# Changes to an antibody Fv against a plant alpha-amylase/branching enzyme domain

The target is an alpha-amylase/branching enzyme C-terminal all beta domain-containing protein from the flowering plants (Mesangiospermae), possibly just one domain of it. The site spans helices, strands and loops, mixing hydrophobic side chains with polar and charged ones.

Target sequence: MQQFDQAMQHVEAKYGFMTSEHQYVSRKDEGERVIVFERGNLVFVFNFHWHESYCGYRVGCSKPGKYKIVLDSDDLLFGGFNRLNHDVEFFSAEGWYDNRPRSLLVYAPNRTAVVYALVEDEPKATGNLQLTENVKNC

Starting Fv: VH: QVQLVQSGAEVKKPGASVKVSCKASGYISFLSFINWMRQAPGQGLEWMGWIFEFFAKPTYADKFQGRVTFTLDTSISTAYMELSRLRSDDTAVYYCARSVFFHGIFDYWGQGTLVTVSS VL: DVVMTQSPLSLPVTLGQPASISCRSSQSLLFSNGIYLLHWYLQKPGQSPQLLIYLASKRFSGVPDRFSGSGSGTDFTLKISRVEAEDVGVYYCMQSYTIPTTFGQGTKLEIK

Predicted starting complex, target first:
């Protein structure tokens, strides 16, 4: 538990998400039990479902560029099942989705919260969603 | 340091309501839940439900559905549990406890609030 | 609901001797490969519960290494290698595998 608190403090220190005034909830789906929202340059993907994991799940985001996982409740360090590879790079695709100008294709495991951060602005990010290792290995 | 501080003891009559507060400090309330448990005198622990702090989204144990309400006041980092239509068998110590992740592990607990329901 | 059954319910122990507490669940608590959603708490007299062991075998921060947890599937054990006076209280197991989260009845550890 202290390790999770330390990880949270590190993410706050680096990205300042708790003090950001910019917040947008792009998805709140009661049937899927998924909430997706943005705050600052972070995309938060919550799957509250007890049993259903979603492979190849499209989530909206605001910026062109490279995103990476910066926090994952499913990490072995936190007692999770470690279903996500944190070295995977996600390049946002052009095209409106969930009322956002861009999107990512992710794996959303059941009972998880996963945070993706924009780590490099890239104005020429591809127009197509790419299958990442996390999605291929579902 | 993570700390949860609850409101003081309450004495209520049957049919009344009680509202217990739980002030949280020492952590970022992202991905955390405030859980509510109770313990009748001389008895074990019973989970009543939780509230996801970031969105103030409650989930209630079926036994309490319709009688209990969980809320948050994020401006003062305080969670509330309100139990209505009190009965004598609601006499218990009520605890708040934090959990992080969806694993439901209660790592820090409030000090407890005794609620006595008597005529 | 998952029923958690502890034994013994009363455990008198001589100072310095080992103690062992059993917890059985009415269904498997296996979340993933080797990870069980079973946790142990101690409620000292007049205090709120405190976390001792999480995920069946992991000691929480500040918990002495004389406490250990083990088990799998539906059968779990908390062991104290040498009981000290400060270990007096009621021990609870708890499952977080499914809602509602449920506790065992408690095991009251006392010094003889």
């Amino acid at each position: 538990m202290q390790q999770f608190d330390q990880a949270m403090q590190h993410v706050e220190a680096k990205y300042g998400f708790m003090t950001s005034e910019h917040q947008y909830v792009s998805r709140k789906d009661e049937g899927e039990r998924v909430i997706v929202f943005e705050r600052g340059n972070l995309v938060f993907v919550f799957n509250f479902h007890w049993h259903e994991s979603y492979c190849g799940y499209r989530v909206g985001c605001s910026k062109p560029g490279k995103y990476k996982i910066v926090l994952d409740s499913d990490d072995l360090l936190f007692g999770g099942f470690n279903r996500l590879n944190h070295d995977v790079e996600f390049f946002s695709a052009e095209g409106w989705y969930d009322n956002r100008p861009r999107s990512l294709l992710v794996y959303a495991p059941n009972r998880t919260a996963v945070v993706y951060a924009l780590v490099e602005d890239e104005p020429k990010a591809t127009g197509n969603l790419q299958l990442t290792e996390n999605v291929k290995n579902c | 340091q993570v700390q949860l501080v609850q409101s003081g003891a309450e004495v209520k009559k049957p049919g009344a309501s009680v509202k217990v507060s739980c002030k949280a400090s020492g952590y970022i309330s992202f991905l955390s839940f405030i859980n509510w448990m109770r313990q009748a005198p001389g008895q074990g622990l019973e989970w009543m439900g939780w509230i996801f702090e970031f969105f103030a989204k409650p989930t209630y144990a079926d036994k309490f559905q319709g009688r209990v309400t969980f809320t948050l006041d994020t401006s003062i980092s305080t969670a509330y549990m309100e139990l209505s239509r009190l009965r004598s068998d609601d006499t218990a110590v009520y605890y708040c406890a934090r959990s992080v992740f969806f694993h439901g592990i209660f790592d820090y607990w409030g000090q407890g609030t005794l609620v006595t329901v008597s005529s | 609901d998952v029923v958690m059954t502890q034994s013994p319910l009363s455990l008198p122990v001589t100072l310095g001797q080992p103690a062992s507490i059993s917890c059985r669940s009415s269904q498997s608590l296996l979340f993933s490969n080797g990870i069980y959603l079973l946790h142990w708490y101690l409620q000292k007299p007049g205090q709120s519960p405190q976390l001792l062991i999480y995920l069946a075998s992991k000691r929480f921060s500040g918990v002495p290494d004389r406490f250990s947890g083990s088990g799998s599937g539906t059968d779990f054990t908390l062991k104290i290698s040498r009981v000290e006076a400060e270990d007096v209280g009621v021990y609870y197991c708890m499952q977080s595998y499914t809602i509602p989260t449920t506790f065992g009845q408690g095991t009251k550890l006392e010094i003889k």

Binder residues are marked HC (heavy chain) or LC (light chain), and unmarked residues belong to the target. Numbering is sequential along each chain. All structures and shifts in binding are computed, and none is confirmed by measurement. Each step modifies the incumbent, the best design so far.

## Step 1: HC V100I

In our computational screen, HC V100I is predicted to strengthen binding. The starting Fv has no reliable placement on the target, whereas the variant docks with HC I100, in CDR-H3, against M1 and F4. The extra carbon plausibly fills hydrophobic space that valine cannot reach. This variant becomes the incumbent.

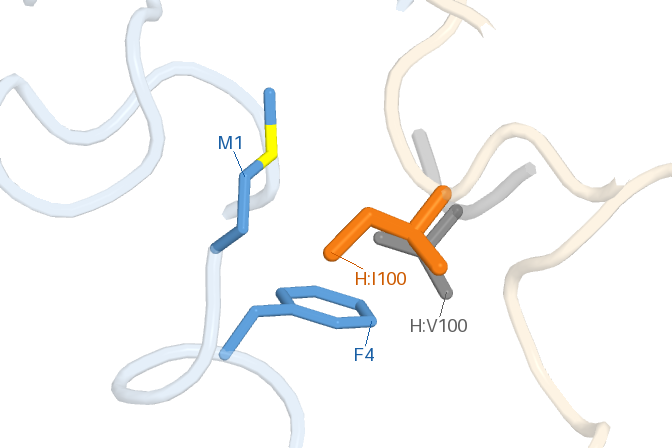
HC V100I, with the old side chain gray, the new one orange, and target residues M1 and F4 blue. Here and below, any dashes link polar atoms that lie close in one sampled model; the text counts only contacts that most of the models share.

## Step 2: HC L31G+H103G+D107E

By the model's reckoning, this variant binds far more weakly than the incumbent. Before the changes, HC L31 in CDR-H1 nestles among F4, M8, F46, L71 and A113. In CDR-H3, HC H103 hydrogen-bonds to the G79 backbone and HC D107 grazes M1. Afterwards no dependable complex emerges, perhaps because the glycines remove packing and loosen both loops.

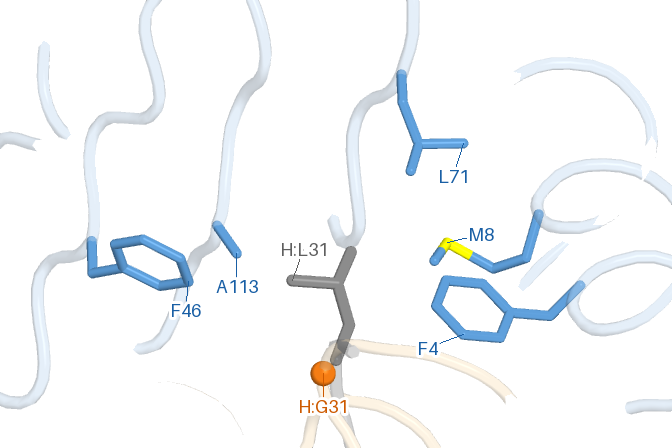
HC L31G overlaid on the incumbent's pose, near F4, M8 and F46.

## Step 3: HC F55L+I100Y

The prediction for HC F55L+I100Y: probable impairment, and a large one. HC F55 in CDR-H2 rests on I35, F37 and F46, and HC I100 on M1 and F4, but the variant has no clear docking position. Tyrosine may be too bulky for the isoleucine's space, though neither change is tested alone.

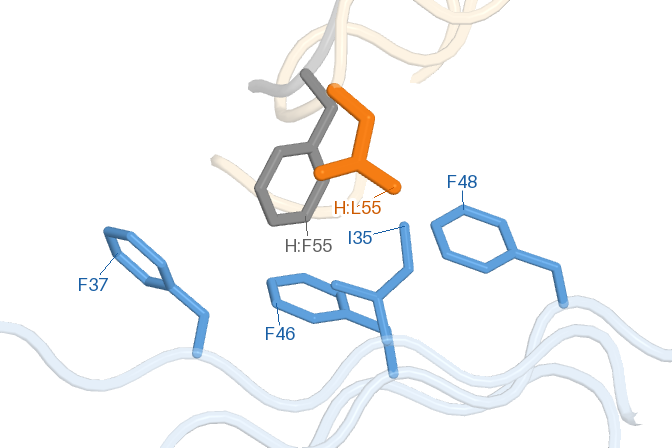
HC F55L overlaid on the incumbent's pose, near I35, F37 and F46.

## Step 4: HC Y27F

Our screen predicts that HC Y27F greatly weakens binding. This CDR-H1 tyrosine only brushes D5, yet removing its hydroxyl leaves the Fv's placement uncertain. So faint a contact does not explain the loss.

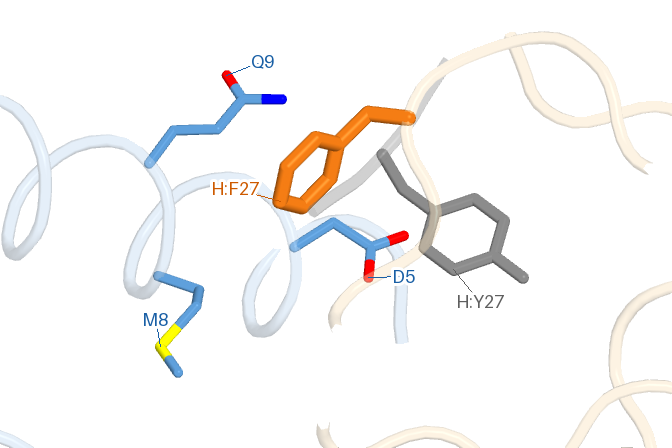
HC Y27F beside D5, M8 and Q9.

## Step 5: HC F101Y

The model rates HC F101Y a far weaker binder than the incumbent. The CDR-H3 phenylalanine lies against F4 and F78, while the tyrosine variant finds no convincing fit. Burying a hydroxyl among these rings without a hydrogen-bond partner may be the cost.

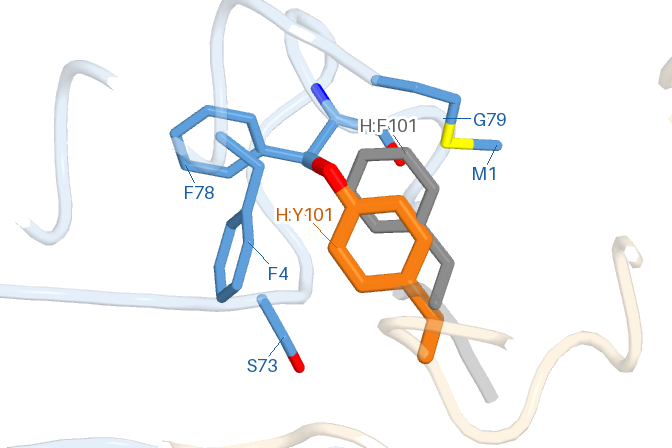
HC F101Y with M1, F4, S73, F78 and G79.

## Step 6: HC D107G

HC D107G on the target, as computed: probable severe impairment. The aspartate's light touch on M1 hardly accounts for the loss of a defined complex. Glycine might make the base of CDR-H3 too flexible.

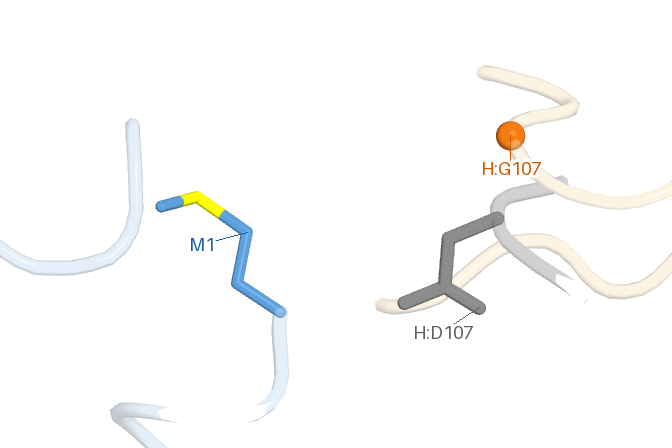
HC D107G beside M1.

## Step 7: HC F52H+F102Y + LC S32R

In our screen, these changes are predicted to weaken binding sharply. In the incumbent, HC F52 in CDR-H2 meets F46 and F48, HC F102 in CDR-H3 lies along R111, T112 and A113, and LC S32 in CDR-L1 skims F81. The variant cannot be placed reliably. Added polarity or charge at largely nonpolar contacts is a possible shared cause.

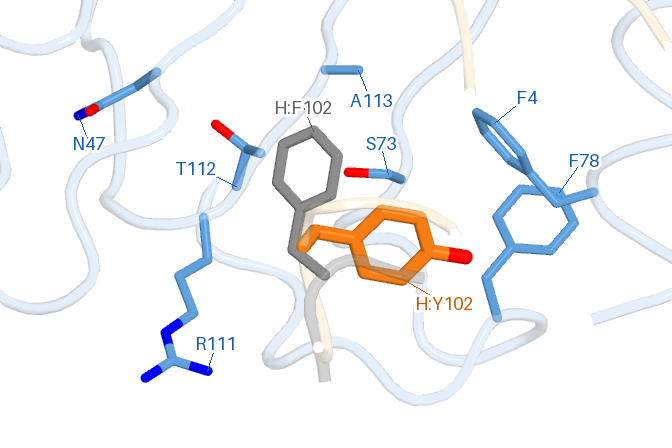
HC F102Y with target residues including R111, T112 and A113.

## Step 8: HC F30Q+F55L + LC S96G

By the model's reckoning, this variant is a much weaker binder than the incumbent. HC F30 in CDR-H1 occupies a hydrophobic patch of M8, F17, F44 and F46, and HC F55 covers I35, F37 and F46. The backbone of LC S96 in CDR-L3 hydrogen-bonds to R111. No trustworthy arrangement survives the changes. Polar glutamine seems poorly suited to its patch, but its share of the loss is unknown.

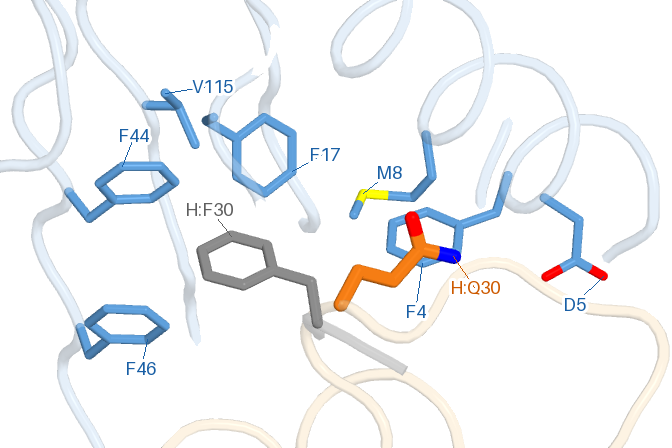
HC F30Q overlaid on the incumbent's pose, near M8, F17, F44 and F46.

## Step 9: HC F33A+F102L

The prediction for HC F33A+F102L: probable improvement, and a large one. Alanine at HC 33, in CDR-H1, gives up the ring's contact with F48. HC L102 now reaches F48 and keeps R111, while leaving T112 and A113. Nearby, HC I100 gains F78 and HC F101 gains F46 and N47, although HC H103 loses its hydrogen bond to G79.

Removing two bulky rings may let CDR-H3 settle more closely onto the aromatic surface. The credit belongs to the pair, and both changes pass into the new incumbent.

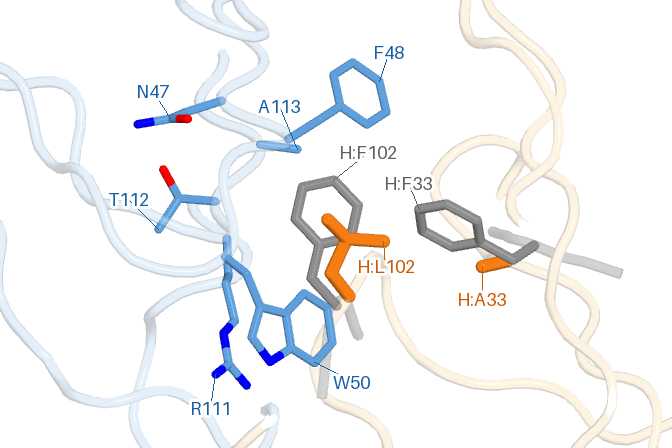
HC F33A+F102L with N47, F48, W50, R111, T112 and A113.

## Step 10: HC R98K + LC Y54R

Our screen predicts that this pair weakens binding. Lysine at HC 98, at the base of CDR-H3, preserves the salt bridge with D5. At LC 54, a framework position, tyrosine's packing against M1 gives way to arginine's glancing contact with L76 and G79. HC F55 picks up F48, but HC F30 loses M18, HC F52 loses F46 and HC F101 loses N47. This thinner packing may explain the decline.

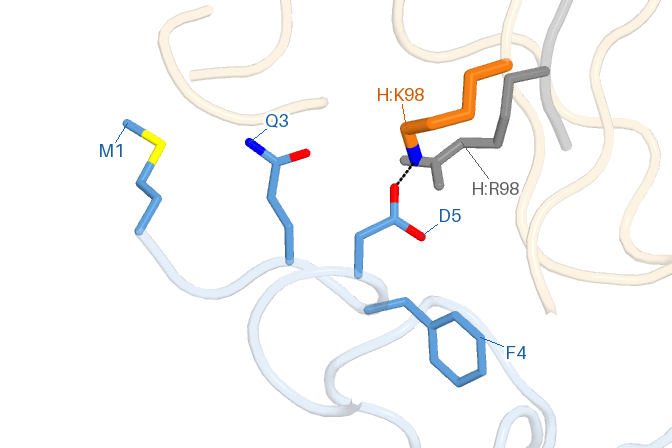
HC R98K with M1, Q3, F4 and D5.

## Step 11: HC F54V

The model finds HC F54V about as good a binder as the incumbent. Valine in CDR-H2 touches F37 and F46 as phenylalanine does, suggesting that a smaller hydrophobic group suffices here. Elsewhere, LC Y54 gains G79 and HC F52 loses F46. With no clear advantage, the change is not kept.

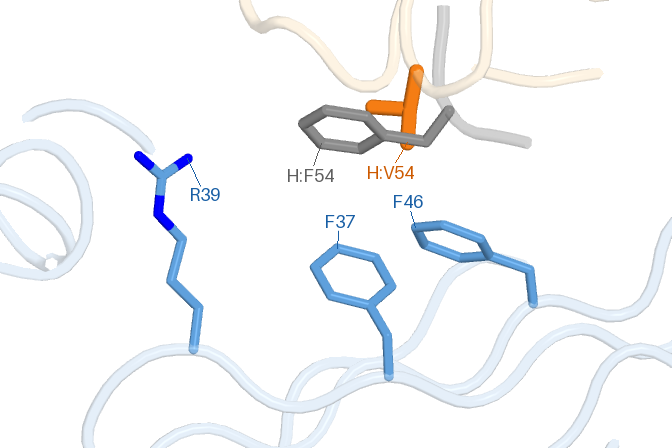
HC F54V beside F37, R39 and F46.

## Step 12: HC S32L+H103P

HC S32L+H103P, as modelled: probable major impairment. HC S32 in CDR-H1 scarcely reaches D5, but the incumbent's HC H103 hydrogen-bonds to the backbones of S73 and F78 and leans on F78 and G79. The variant has no settled position. Proline cannot donate those bonds and may distort the loop, while leucine could add crowding.

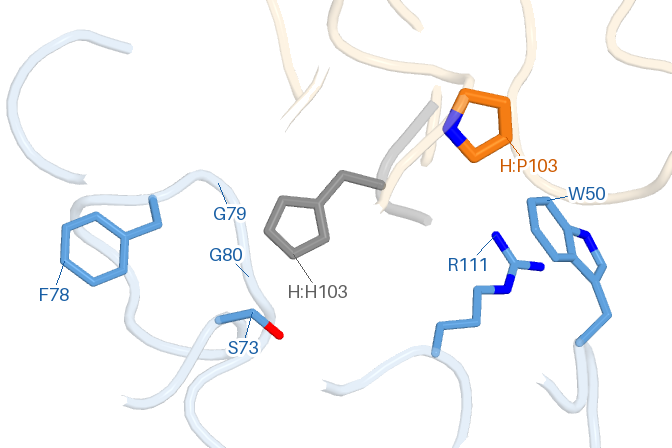
HC H103P overlaid on the incumbent's pose, near S73, F78 and G79.

## Step 13: HC Y27P

In our screen, HC Y27P is predicted to weaken binding. In this incumbent the tyrosine lies along a target helix at D5, M8 and Q9. Proline makes no lasting contact, and HC F30 also loses M18. Together with step 4, this suggests a preference for the whole tyrosine side chain, hydroxyl included.

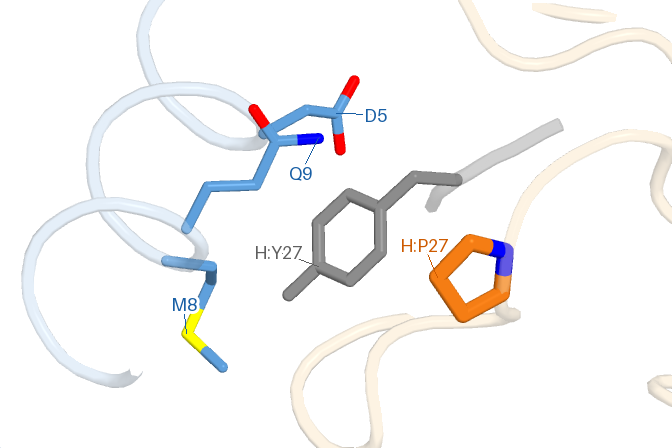
HC Y27P beside D5, M8 and Q9.

## Step 14: HC R98K

By the model's reckoning, HC R98K alone gives a weaker binder than the incumbent. The D5 salt bridge again persists, and HC Y108 gains a hydrogen bond to Q2, but LC Y54 slips off M1. Both lysine variants fall behind, so charge alone seems insufficient. Arginine's broad guanidinium group may hold D5 in a better geometry.

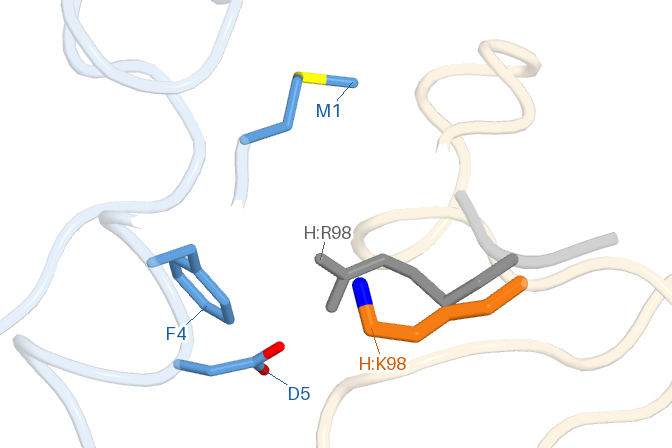
HC R98K with M1, F4 and D5.

## Step 15: HC S29A+R98F + LC S32R

The prediction for this combination: probable steep impairment. HC S29 in CDR-H1 tucks against F4, D5 and M8 and hydrogen-bonds to D5 through its backbone. HC R98 pairs with the same aspartate, while LC S32 has no regular partner. The variant yields no credible complex. Phenylalanine cannot form the salt bridge, a likely contributor that this step does not isolate.

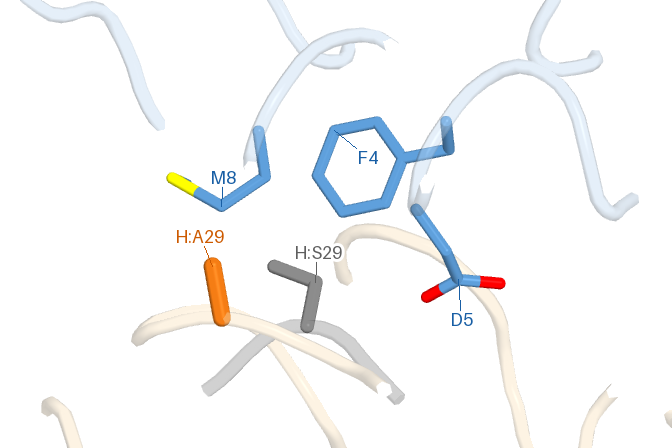
HC S29A overlaid on the incumbent's pose, near F4, D5 and M8.

## Step 16: HC F55S+G104L + LC T101P

Our screen predicts that these changes strengthen binding. Serine at HC 55 touches F48, giving up phenylalanine's packing with V25, I35 and F37 and its backbone hydrogen bond to K28. HC L104 in CDR-H3 reaches the target's W50, where glycine has no steady contact. LC 101 in CDR-L3 stays off the target as either residue. LC Y54 gains G79, while HC F30 loses M18 and HC H103 loses its packing against F78.

Covering the tryptophan with leucine may outweigh these losses, and proline may stiffen its loop, but the effects cannot be separated. All three changes are carried forward.

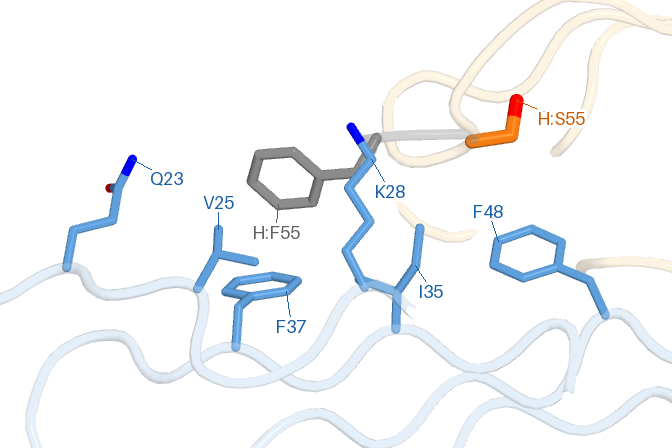
HC F55S with V25, K28, I35, F37 and F48.

## Step 17: HC I28L+S29F + LC F31T

The model rates this variant a far weaker binder than the incumbent. HC 28 trades a faint touch on D5 for packing with M8, but HC F29 loses the serine's contacts with F4, D5 and M8, including the backbone hydrogen bond. In CDR-L1, LC T31 keeps F81 and loses R83 and N110.

HC Y27 also loses Q9, while HC F30 gains M18 and F37 and HC D107 packs against M1. A ring may be too large beside the helix, and threonine too short to span its patch.

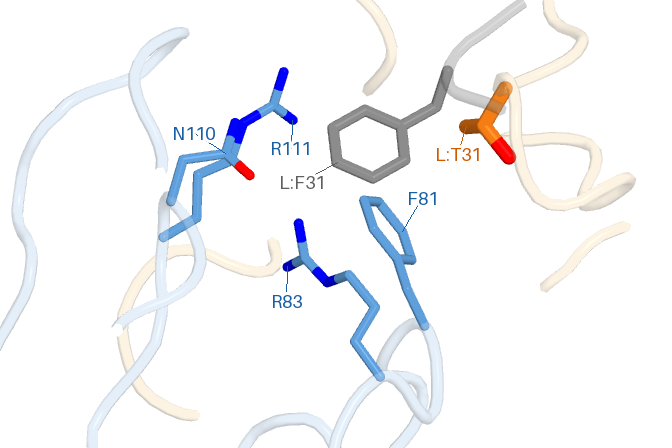
LC F31T with F81, R83, N110 and R111.

## The resulting design

The best design is the step 16 variant, predicted to bind far better than the start. It carries HC F33A+F55S+V100I+F102L+G104L + LC T101P.

Final Fv: VH: QVQLVQSGAEVKKPGASVKVSCKASGYISFLSAINWMRQAPGQGLEWMGWIFEFSAKPTYADKFQGRVTFTLDTSISTAYMELSRLRSDDTAVYYCARSIFLHLIFDYWGQGTLVTVSS VL: DVVMTQSPLSLPVTLGQPASISCRSSQSLLFSNGIYLLHWYLQKPGQSPQLLIYLASKRFSGVPDRFSGSGSGTDFTLKISRVEAEDVGVYYCMQSYTIPPTFGQGTKLEIK

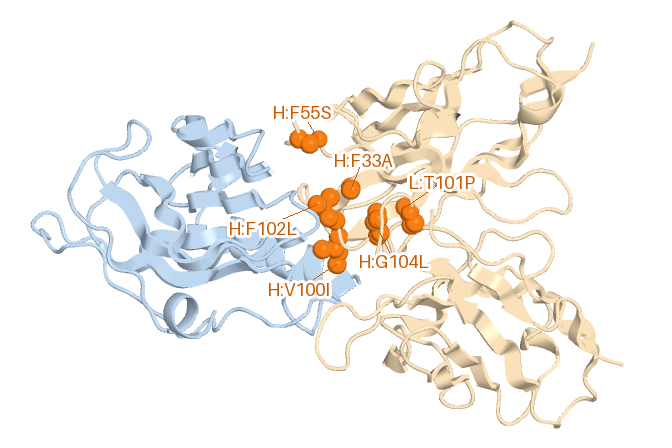
The final complex, with the target pale blue, the binder pale orange and side chains that differ from the start as orange spheres.

## What this target wants

The predictions favor broad hydrophobic coverage with a few polar anchors. In CDR-H1, that means tyrosine at HC 27 and a small residue at HC 29 along the helix, with HC F30 and HC L31 covering F4, M8, F17, F44 and F46. In CDR-H2, HC F52 meets F46 and F48, HC 54 accepts phenylalanine or valine, and HC 55 need not be aromatic.

In CDR-H3, they favor isoleucine at HC 100, phenylalanine at HC 101, and leucines at HC 102 and 104 around the target's F48 and W50, each leucine tested only with companion changes. The polar anchors include HC R98 with D5, HC H103 with the S73 and F78 backbones, and HC D107 with the M1 backbone. The light chain adds rings at LC 31, over F81, and LC 54, over M1, plus CDR-L3 backbone bonds to R111.

The predictions disfavor lysine at HC 98, a hydroxyl on HC F101, glycine at HC 107, and phenylalanine or proline at HC 27. Less certainly, the combined changes argue against polar replacements at HC 30 and 52, glycine at HC 31, loss of HC H103, and large rings at HC 29 and 100.